# Reading a minibinder interface on the DUF4160 domain-containing protein from Coriobacteriia

The target here is a DUF4160 domain-containing protein from Coriobacteriia, and the sequence shown may be only one domain of it. The binder is a 67-residue minibinder.

Target sequence: MPQVFAFGRYLLYFLTGEDAEPIHIHVTVKRPEKNATKFWLLSDGGCRLAHNASDIPPKDLDKLAKAITLNHQRICNAWSETFGPENLHFID

Starting design: MNVIFELDDGEFVTLSLSQIEKLLKKKGFSEKEIRKVLDDFESNYDEKAHDFLKKVLSDDDFRLFAQ

Predicted starting complex, target first:
Amino acid sequence: MPQVFAFGRYLLYFLTGEDAEPIHIHVTVKRPEKNATKFWLLSDGGCRLAHNASDIPPKDLDKLAKAITLNHQRICNAWSETFGPENLHFID
Amino acid sequence: MNVIFELDDGEFVTLSLSQIEKLLKKKGFSEKEIRKVLDDFESNYDEKAHDFLKKVLSDDDFRLFAQ
Repeated sequence: MPQVFAFGRYLLYFLTGEDAEPIHIHVTVKRPEKNATKFWLLSDGGCRLAHNASDIPPKDLDKLAKAITLNHQRICNAWSETFGPENLHFID
Repeated sequence: MNVIFELDDGEFVTLSLSQIEKLLKKKGFSEKEIRKVLDDFESNYDEKAHDFLKKVLSDDDFRLFAQ
């Protein structure tokens, strides 16, 4: 949990046990939960919405995507610190 | 913890809690006020701390310590 970002009312975070998956970040309005909105980070520095389980409004999804993109390197660094650099790989 | 802010002109900046603390000290906030803001971010991810900062800081203040 120490690798957390806040953006307005949104919390962006990683879940323990997901180290084998391609790098992604969860987004929720409140406390971390297992079924929350998910963005994959892409190798080109962008991101892709995987699903919107937290039912975040489309306008806010656009802002979240921009925020994730602008912080792409910080998120990759946080993933590597959390799960080990050998577990950093992109879905694409 | 890092906090991402959307500025009034649409630019995004990211500050650590340490940078937020330094900025609030520079702006003259009391030790008690600063602790409350940092505790709100650390404890419960409360939008109130975010809204407070947006109210009391200008876009230029946010840019001063960003990056």

The interfaces are model-generated, and the effects on binding are predictions scored from them; nothing here has been measured.

The binder lays its first strand along the target strand that includes Val4 to Phe7. Backbone hydrogen bonds join binder Asn2 to target Val4 and Ala6, and binder Ile4 to Ala6. Ile4 and Phe12 also reach the target helix that carries Lys63, Lys66, Ala67, Leu70 and Asn71. Binder Glu6 forms a salt bridge with Lys63, the backbone of binder Gly10 hydrogen-bonds to Lys66, and Thr14 hydrogen-bonds to Asn71. On the other side, the binder's third helix and the loop before it sit near target Gly8, Arg9 and Leu11.

Each variant below is built on the incumbent, the best design so far.

## I4Y/H50K

Ile4, on the first strand, packs against target Phe5, Phe7, Ala67 and Asn71 while its backbone pairs with Ala6. His50, on the third helix, rests on Gly8. The edits make them tyrosine and lysine.

Think of I4Y/H50K as a large predicted downgrade to binding, so the incumbent stays. The model no longer places the binder with confidence, which leaves no new contacts to interpret. Tyrosine is bulkier and more polar than isoleucine, so it may suit this greasy spot poorly, but H50K could share the blame.

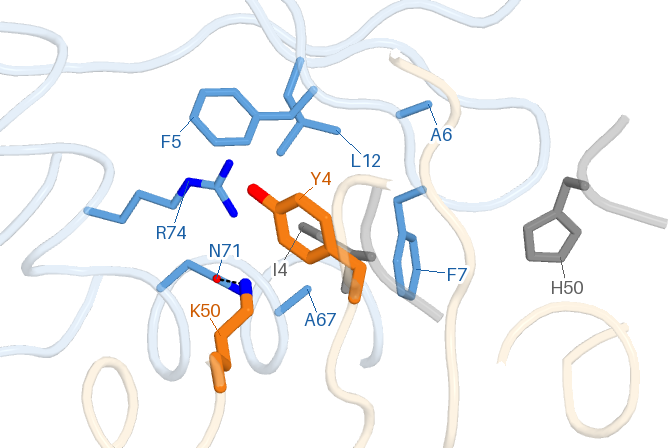
Close-up of I4Y and H50K, old side chains gray, new ones orange and target residues blue, including Phe5, Phe7, Ala67 and Asn71. The close-ups each come from a single predicted structure, whose polar contacts are dashed; the text counts only contacts that most of the models share.

## E6Q/Y45I

Glu6 packs on target Lys63 and forms a salt bridge with it. Tyr45, in the loop before the third helix, packs on Leu11. Here Glu6 becomes glutamine and Tyr45 becomes isoleucine.

If E6Q/Y45I is made, binding to the target is likely to be much poorer, by this prediction, and the incumbent is kept. Again the modelled interface is too uncertain to read. Glutamine has no charge to offer Lys63, which may be part of the cost; the pair doesn't separate that from the loss of the tyrosine ring.

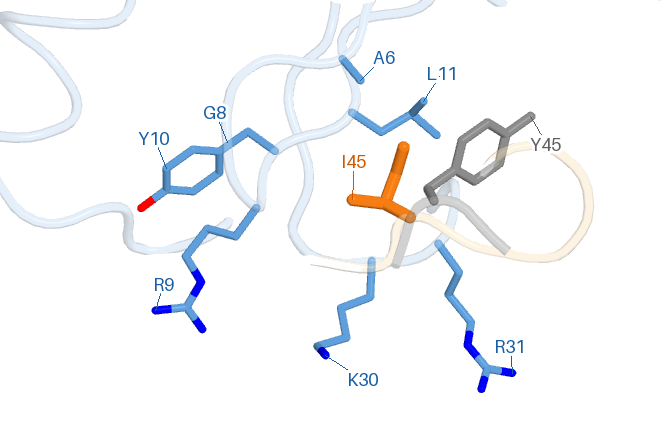
Close-up of Y45I, with target residues including Gly8, Arg9, Tyr10 and Leu11.

## N2M/T14D

Asn2 shares backbone hydrogen bonds with target Val4 and Ala6, and its side chain lies on Phe5. Thr14, on the second strand, hydrogen-bonds to Asn71 and packs on Arg74. The edits are methionine at 2 and aspartate at 14.

Variant N2M/T14D: predicted target affinity is far lower than the incumbent's, so neither edit is carried forward. No trustworthy interface comes back. An acid near Arg74 looks sensible on charge alone, so simple electrostatics doesn't explain this result.

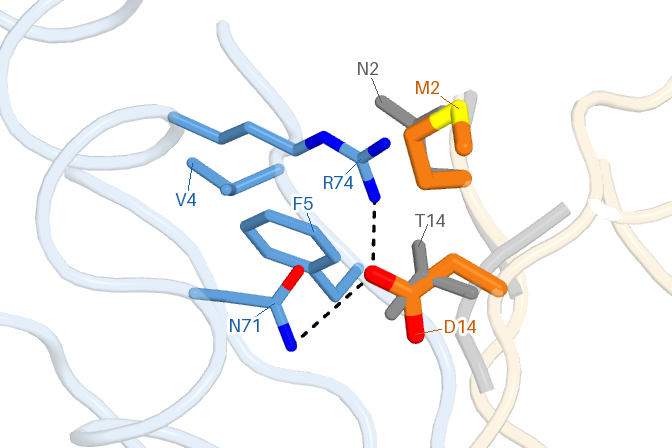
Close-up of N2M and T14D, with target residues Val4, Phe5, Asn71 and Arg74.

## I4M/H50N

Ile4 is edited again, this time to methionine, from the same packing on Phe5, Phe7, Ala67 and Asn71. His50, against Gly8, becomes asparagine.

It seems that the I4M/H50N variant binds the target about as strongly as the incumbent, as far as the model can tell. The incumbent is retained. Met4 keeps all of Ile4's contacts, including the backbone pairing with Ala6, while Asn50 makes only marginal contact with Gly8. Methionine is also nonpolar and similar in size, which probably lets it stand in for isoleucine.

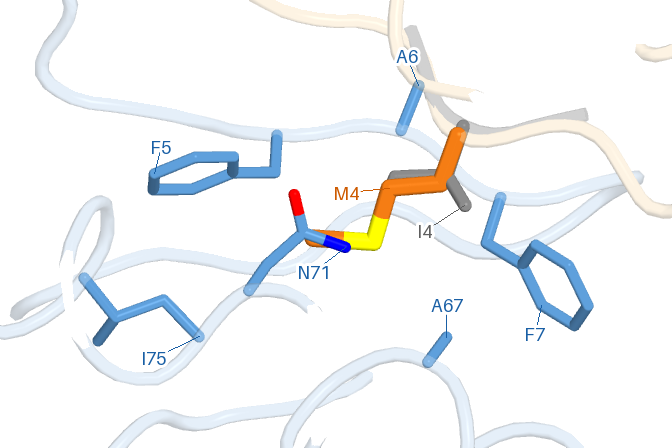
Close-up of I4M, with target residues including Phe5, Ala6, Phe7, Ala67 and Asn71.

## N2T/I4W/F12Y/T14E

This variant edits both strands. Asn2 and Ile4 have the roles described above, and Thr14 still bonds to Asn71 beside Arg74. Phe12, on the second strand, packs on target Phe7, Lys63, Lys66, Ala67 and Leu70. They become threonine, tryptophan, tyrosine and glutamate.

Think of N2T/I4W/F12Y/T14E as a large downgrade to predicted binding; the incumbent remains in place. The model finds no dependable arrangement for the edited strands. Tryptophan is much larger than isoleucine and may not fit at position 4, though four simultaneous edits leave the cause open.

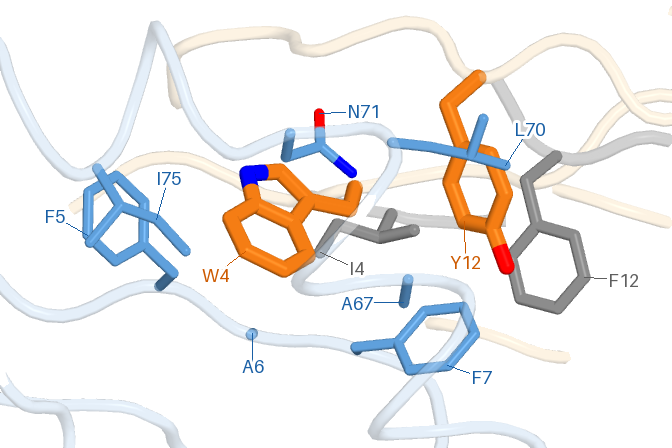
Close-up of I4W and F12Y, with target residues including Phe5, Phe7, Ala67, Leu70 and Asn71.

## I4V/F5Y/F12V/E47W

Ile4 and Phe12, both packed between the target's strand and helix, become valines. Phe5, which only grazes target Phe7, becomes tyrosine. Glu47, on the third helix and against Arg9, becomes tryptophan.

If I4V/F5Y/F12V/E47W is made, binding to the target is predicted to be much poorer, and the incumbent holds. The modelled interface can't be relied on for contacts. Valine is smaller than either residue it replaces, so lost nonpolar surface is a plausible contributor. E47W also removes a negative charge near Arg9.

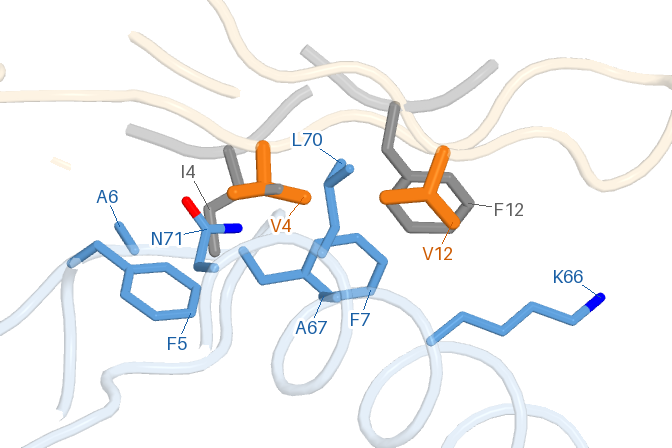
Close-up of I4V and F12V, with target residues including Phe5, Phe7, Lys66, Ala67 and Leu70.

## M1V/V3I/I4A/Y45W

Met1 packs on target Val4, Val3 on Ala6, and Tyr45 on Leu11, with Ile4 in its usual place. The edits are valine, isoleucine, tryptophan and, at position 4, alanine.

Variant M1V/V3I/I4A/Y45W: computed affinity for the target is far lower than the incumbent's, and the incumbent stands. There is no reliable set of new contacts. Alanine keeps little of isoleucine's nonpolar surface, which may matter here, but the other edits are not ruled out.

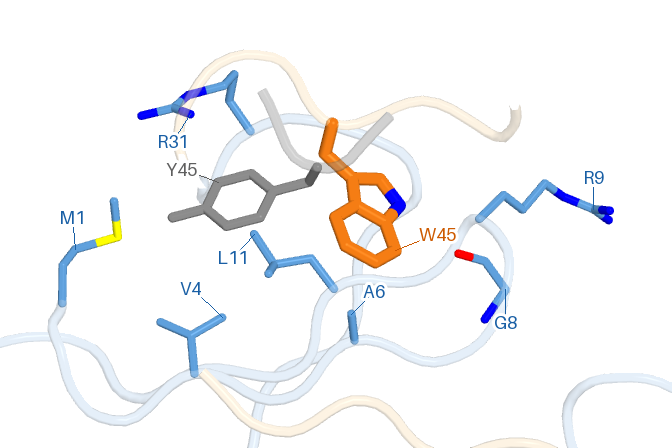
Close-up of Y45W laid onto the earlier design's pose, with target residues including Val4, Ala6, Arg9 and Leu11.

## E33Q/H50T

Glu33, on the second helix, has no steady contact with the target. His50 packs on Gly8. They become glutamine and threonine.

It seems that the E33Q/H50T variant binds the target more strongly than the incumbent, according to the model. Both edits carry forward. Gln33 still makes no steady contact, and Thr50 loses the one to Gly8, where binder Glu47 now packs instead. The smaller threonine may leave room for that, but the contacts don't really account for the gain.

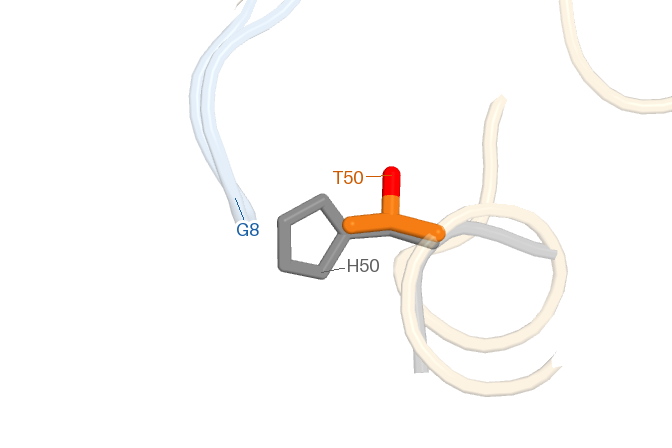
Close-up of H50T, with target residue Gly8.

## E42R/D46V

Neither Glu42, on the second helix, nor Asp46, on the third, has a steady target contact. The edits are arginine at 42 and valine at 46.

Think of E42R/D46V as an upgrade to predicted binding; this variant becomes the new incumbent. Val46 now packs on target Ala6, Arg9 and Leu11, and the backbone of binder Gln67 hydrogen-bonds to Arg74. Phe12 loses Lys63 and Glu47 loses Gly8, while Arg42 still touches nothing steadily. The new nonpolar contact from valine is the likeliest help, although E42R was never tested apart from it.

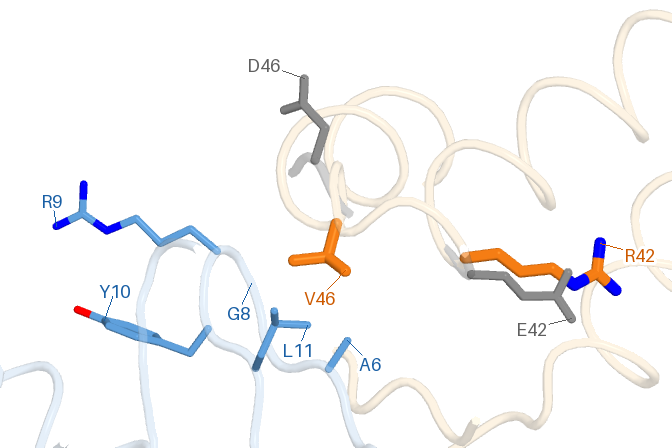
Close-up of E42R and D46V, with target residues Ala6, Gly8, Arg9, Tyr10 and Leu11.

## V3A/F12Y

Val3, on the first strand, packs on target Ala6. Phe12 lies on Phe7, Lys66, Ala67 and Leu70. They become alanine and tyrosine.

If V3A/F12Y is made, binding to the target is likely to be comparable, on this prediction, so the incumbent is unchanged. Ala3 makes only slight contact with Ala6, though binder Phe41 now packs there. Tyr12 keeps Phe12's contacts, perhaps because it keeps the aromatic ring.

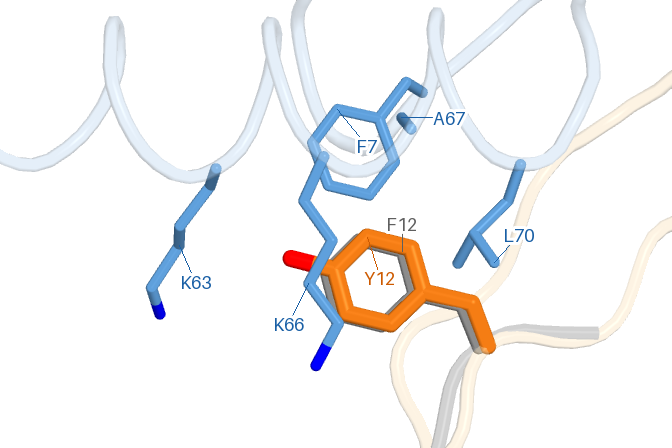
Close-up of F12Y, with target residues Phe7, Lys63, Lys66, Ala67 and Leu70.

## N2D/F12M/N44G/F62L

Asn2 pairs through its backbone with target Val4 and Ala6 and packs on Phe5. Phe12 sits on Phe7 and the helix, and Asn44, in the loop before the third helix, packs on Leu11. Phe62, on the fourth helix, has no steady contact. They become aspartate, methionine, glycine and leucine.

Variant N2D/F12M/N44G/F62L: predicted target affinity is higher than the incumbent's, and all four edits are kept. Asp2 retains Asn2's contacts. Met12 regains Lys63 but gives up Leu70, Gly44 leaves Leu11, and the Gln67 bond to Arg74 goes. Met1 now packs on Gln3 and Phe5, and Thr14 also reaches Phe5. Methionine's flexible nonpolar chain suits the spot, but nothing here shows which edit brings the gain.

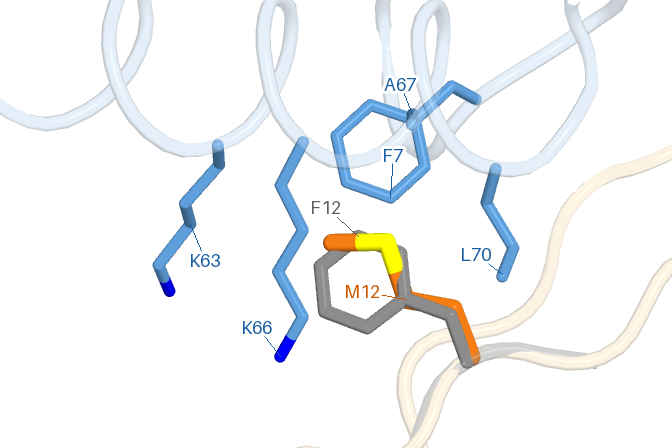
Close-up of F12M, with target residues Phe7, Lys63, Lys66, Ala67 and Leu70.

## I4S/V46Y/E47Y/T50H

Ile4 still packs on Phe5, Phe7, Ala67 and Asn71. Val46 packs on Ala6 and Arg9, Glu47 on Arg9, and Thr50 only grazes Gly8. The edits are serine, two tyrosines and histidine.

It seems that the I4S/V46Y/E47Y/T50H variant binds the target much less strongly than the incumbent, in the model's estimate, so the incumbent survives. Ser4 keeps the backbone pairing and hydrogen-bonds to Asn71, but no longer packs on Ala67. Tyr46 swaps Arg9 for Leu11, Tyr47 stays on Arg9, and His50 packs on Gly8. Asp2 even gains a salt bridge with Arg74. Those polar gains evidently don't compensate; serine's small, polar side chain may be one reason.

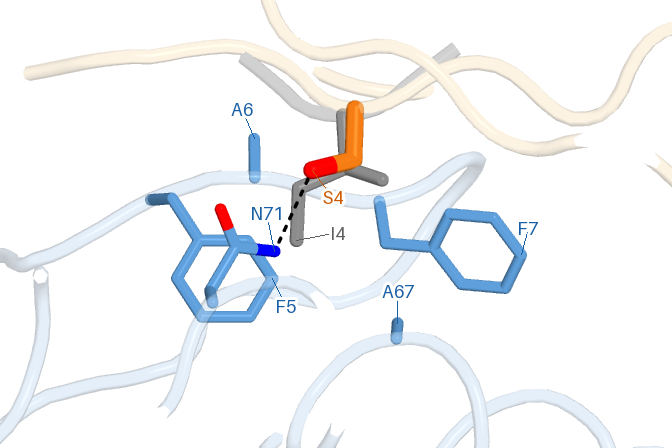
Close-up of I4S, with target residues Phe5, Ala6, Phe7, Ala67 and Asn71.

## M1W/T14Q

Met1 packs on target Gln3 and Phe5. Thr14 packs on Phe5, Asn71 and Arg74 and hydrogen-bonds to Asn71. They become tryptophan and glutamine.

Think of M1W/T14Q as a large downgrade to binding, again as predicted; the incumbent is not replaced. Trp1 moves onto Val4, Ala6 and Leu11. Gln14 keeps Phe5 and Arg74 but loses Asn71 and its hydrogen bond. Ile4 also loses Phe5, and Met12 loses Lys63. The bulky tryptophan may disturb its neighbors, though the lost Asn71 bond is an equally fair suspect.

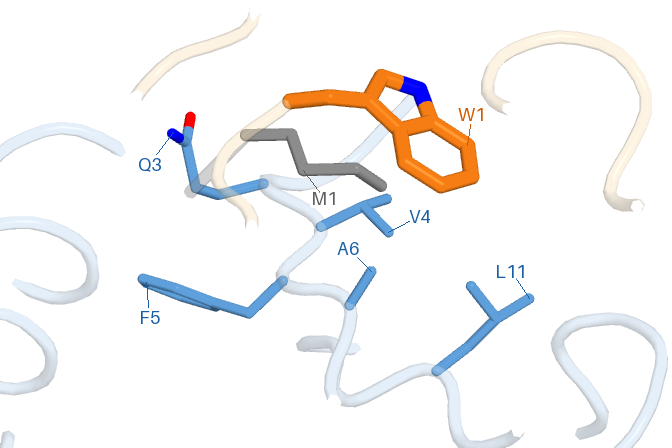
Close-up of M1W, with target residues Gln3, Val4, Phe5, Ala6 and Leu11.

## I4H/E47F

Ile4 keeps its familiar packing on the target's strand and helix, and Glu47 lies against Arg9. The edits are histidine and phenylalanine.

If I4H/E47F is made, binding to the target is likely to be much poorer, the model predicts, and the incumbent stays put. No confident interface is returned. Histidine is more polar than isoleucine, and phenylalanine gives up the negative charge beside Arg9; either could contribute.

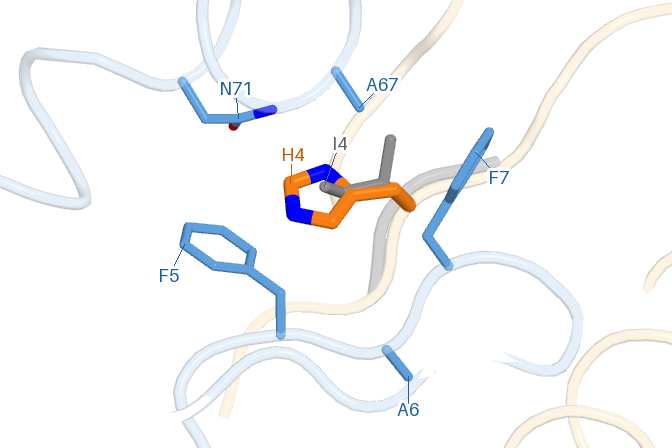
Close-up of I4H laid onto the earlier design's pose, with target residues Phe5, Ala6, Phe7, Ala67 and Asn71.

## M12F/S43N

Met12 packs on target Phe7, Lys63, Lys66 and Ala67. Ser43, on the second helix, has no steady contact. The edits restore phenylalanine at 12 and put asparagine at 43.

Variant M12F/S43N: predicted target affinity is similar to the incumbent's, which remains. Phe12 trades Lys63 for Leu70, Thr14 no longer packs on Asn71, and Asn43 touches nothing steadily. Both residues at 12 are large and nonpolar, which probably makes them interchangeable. That also hints that F12M was not the main source of the earlier gain.

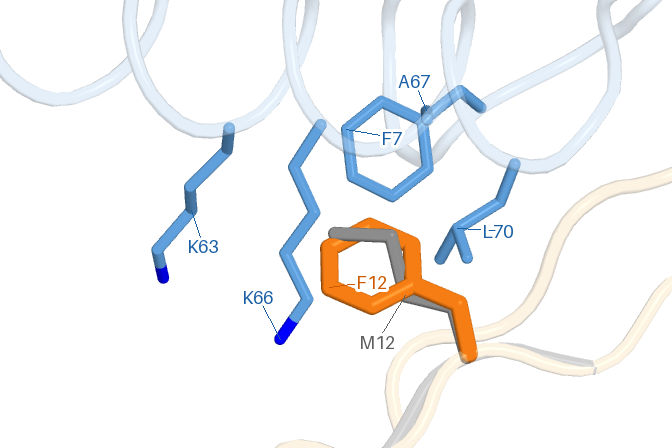
Close-up of M12F, with target residues Phe7, Lys63, Lys66, Ala67 and Leu70.

## V3L/E6Q

Val3 packs on Ala6, and Glu6 holds its salt bridge with Lys63. They become leucine and glutamine.

It seems that the V3L/E6Q variant binds the target much less strongly than the incumbent, by prediction, so neither edit is adopted. Leu3 hardly meets Ala6, Gln6 makes only faint contact with Phe7 and Lys63, and Ile4 loses Asn71. The missing charge opposite Lys63 is a reasonable explanation, but V3L may contribute.

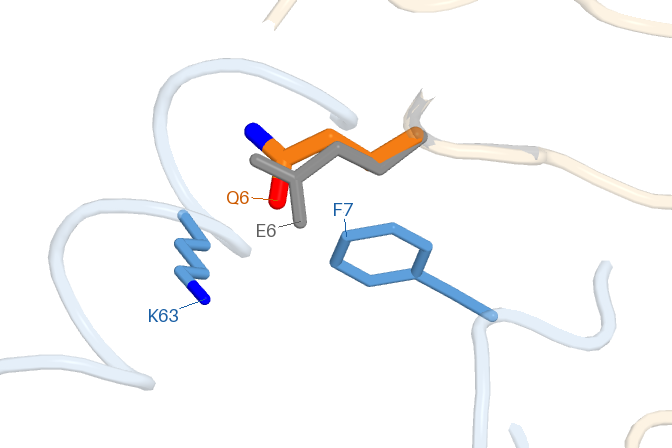
Close-up of E6Q, with target residues Phe7 and Lys63.

## The design that comes out ahead

The overall best is the N2D/F12M/N44G/F62L variant, which also carries E33Q, H50T, E42R and D46V. It is predicted to bind far better than the starting design.

Final sequence: MDVIFELDDGEMVTLSLSQIEKLLKKKGFSEKQIRKVLDDFRSGYVEKATDFLKKVLSDDDLRLFAQ

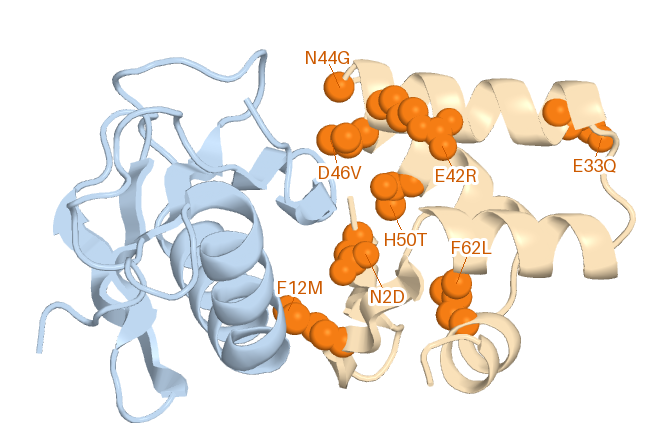
The whole final complex, target pale blue and binder pale orange, with side chains that differ from the start as orange spheres.

## What this target wants from a binder

The predictions favor a first strand that pairs with target Val4 and Ala6 and places a medium-sized nonpolar residue at position 4, facing Phe5, Phe7, Ala67 and Asn71. Isoleucine and methionine both serve. Every variant with an aromatic, polar or smaller residue there fares far worse, though always alongside other edits.

Position 12 wants a large nonpolar or aromatic side chain over Phe7 and the helix. Phenylalanine and methionine look equivalent and tyrosine can be tolerated, while valine appears only in a failing combination. Keep glutamate at 6 to face Lys63: both variants with glutamine are much poorer, each with a second edit. Keep threonine at 14 for Asn71, since aspartate, glutamate and glutamine all appear in variants that lose badly.

Near Ala6 and Arg9, valine at 46 looks useful, and glutamate at 47 is the safer choice over the aromatics tried. Position 3 tolerates alanine, so its packing on Ala6 seems less critical. Position 50 needs no large side chain: threonine is part of a gain despite losing Gly8. Avoid tryptophan at position 1, and treat the benefits of N2D, N44G, E33Q, E42R and F62L as unresolved, because none was tested alone.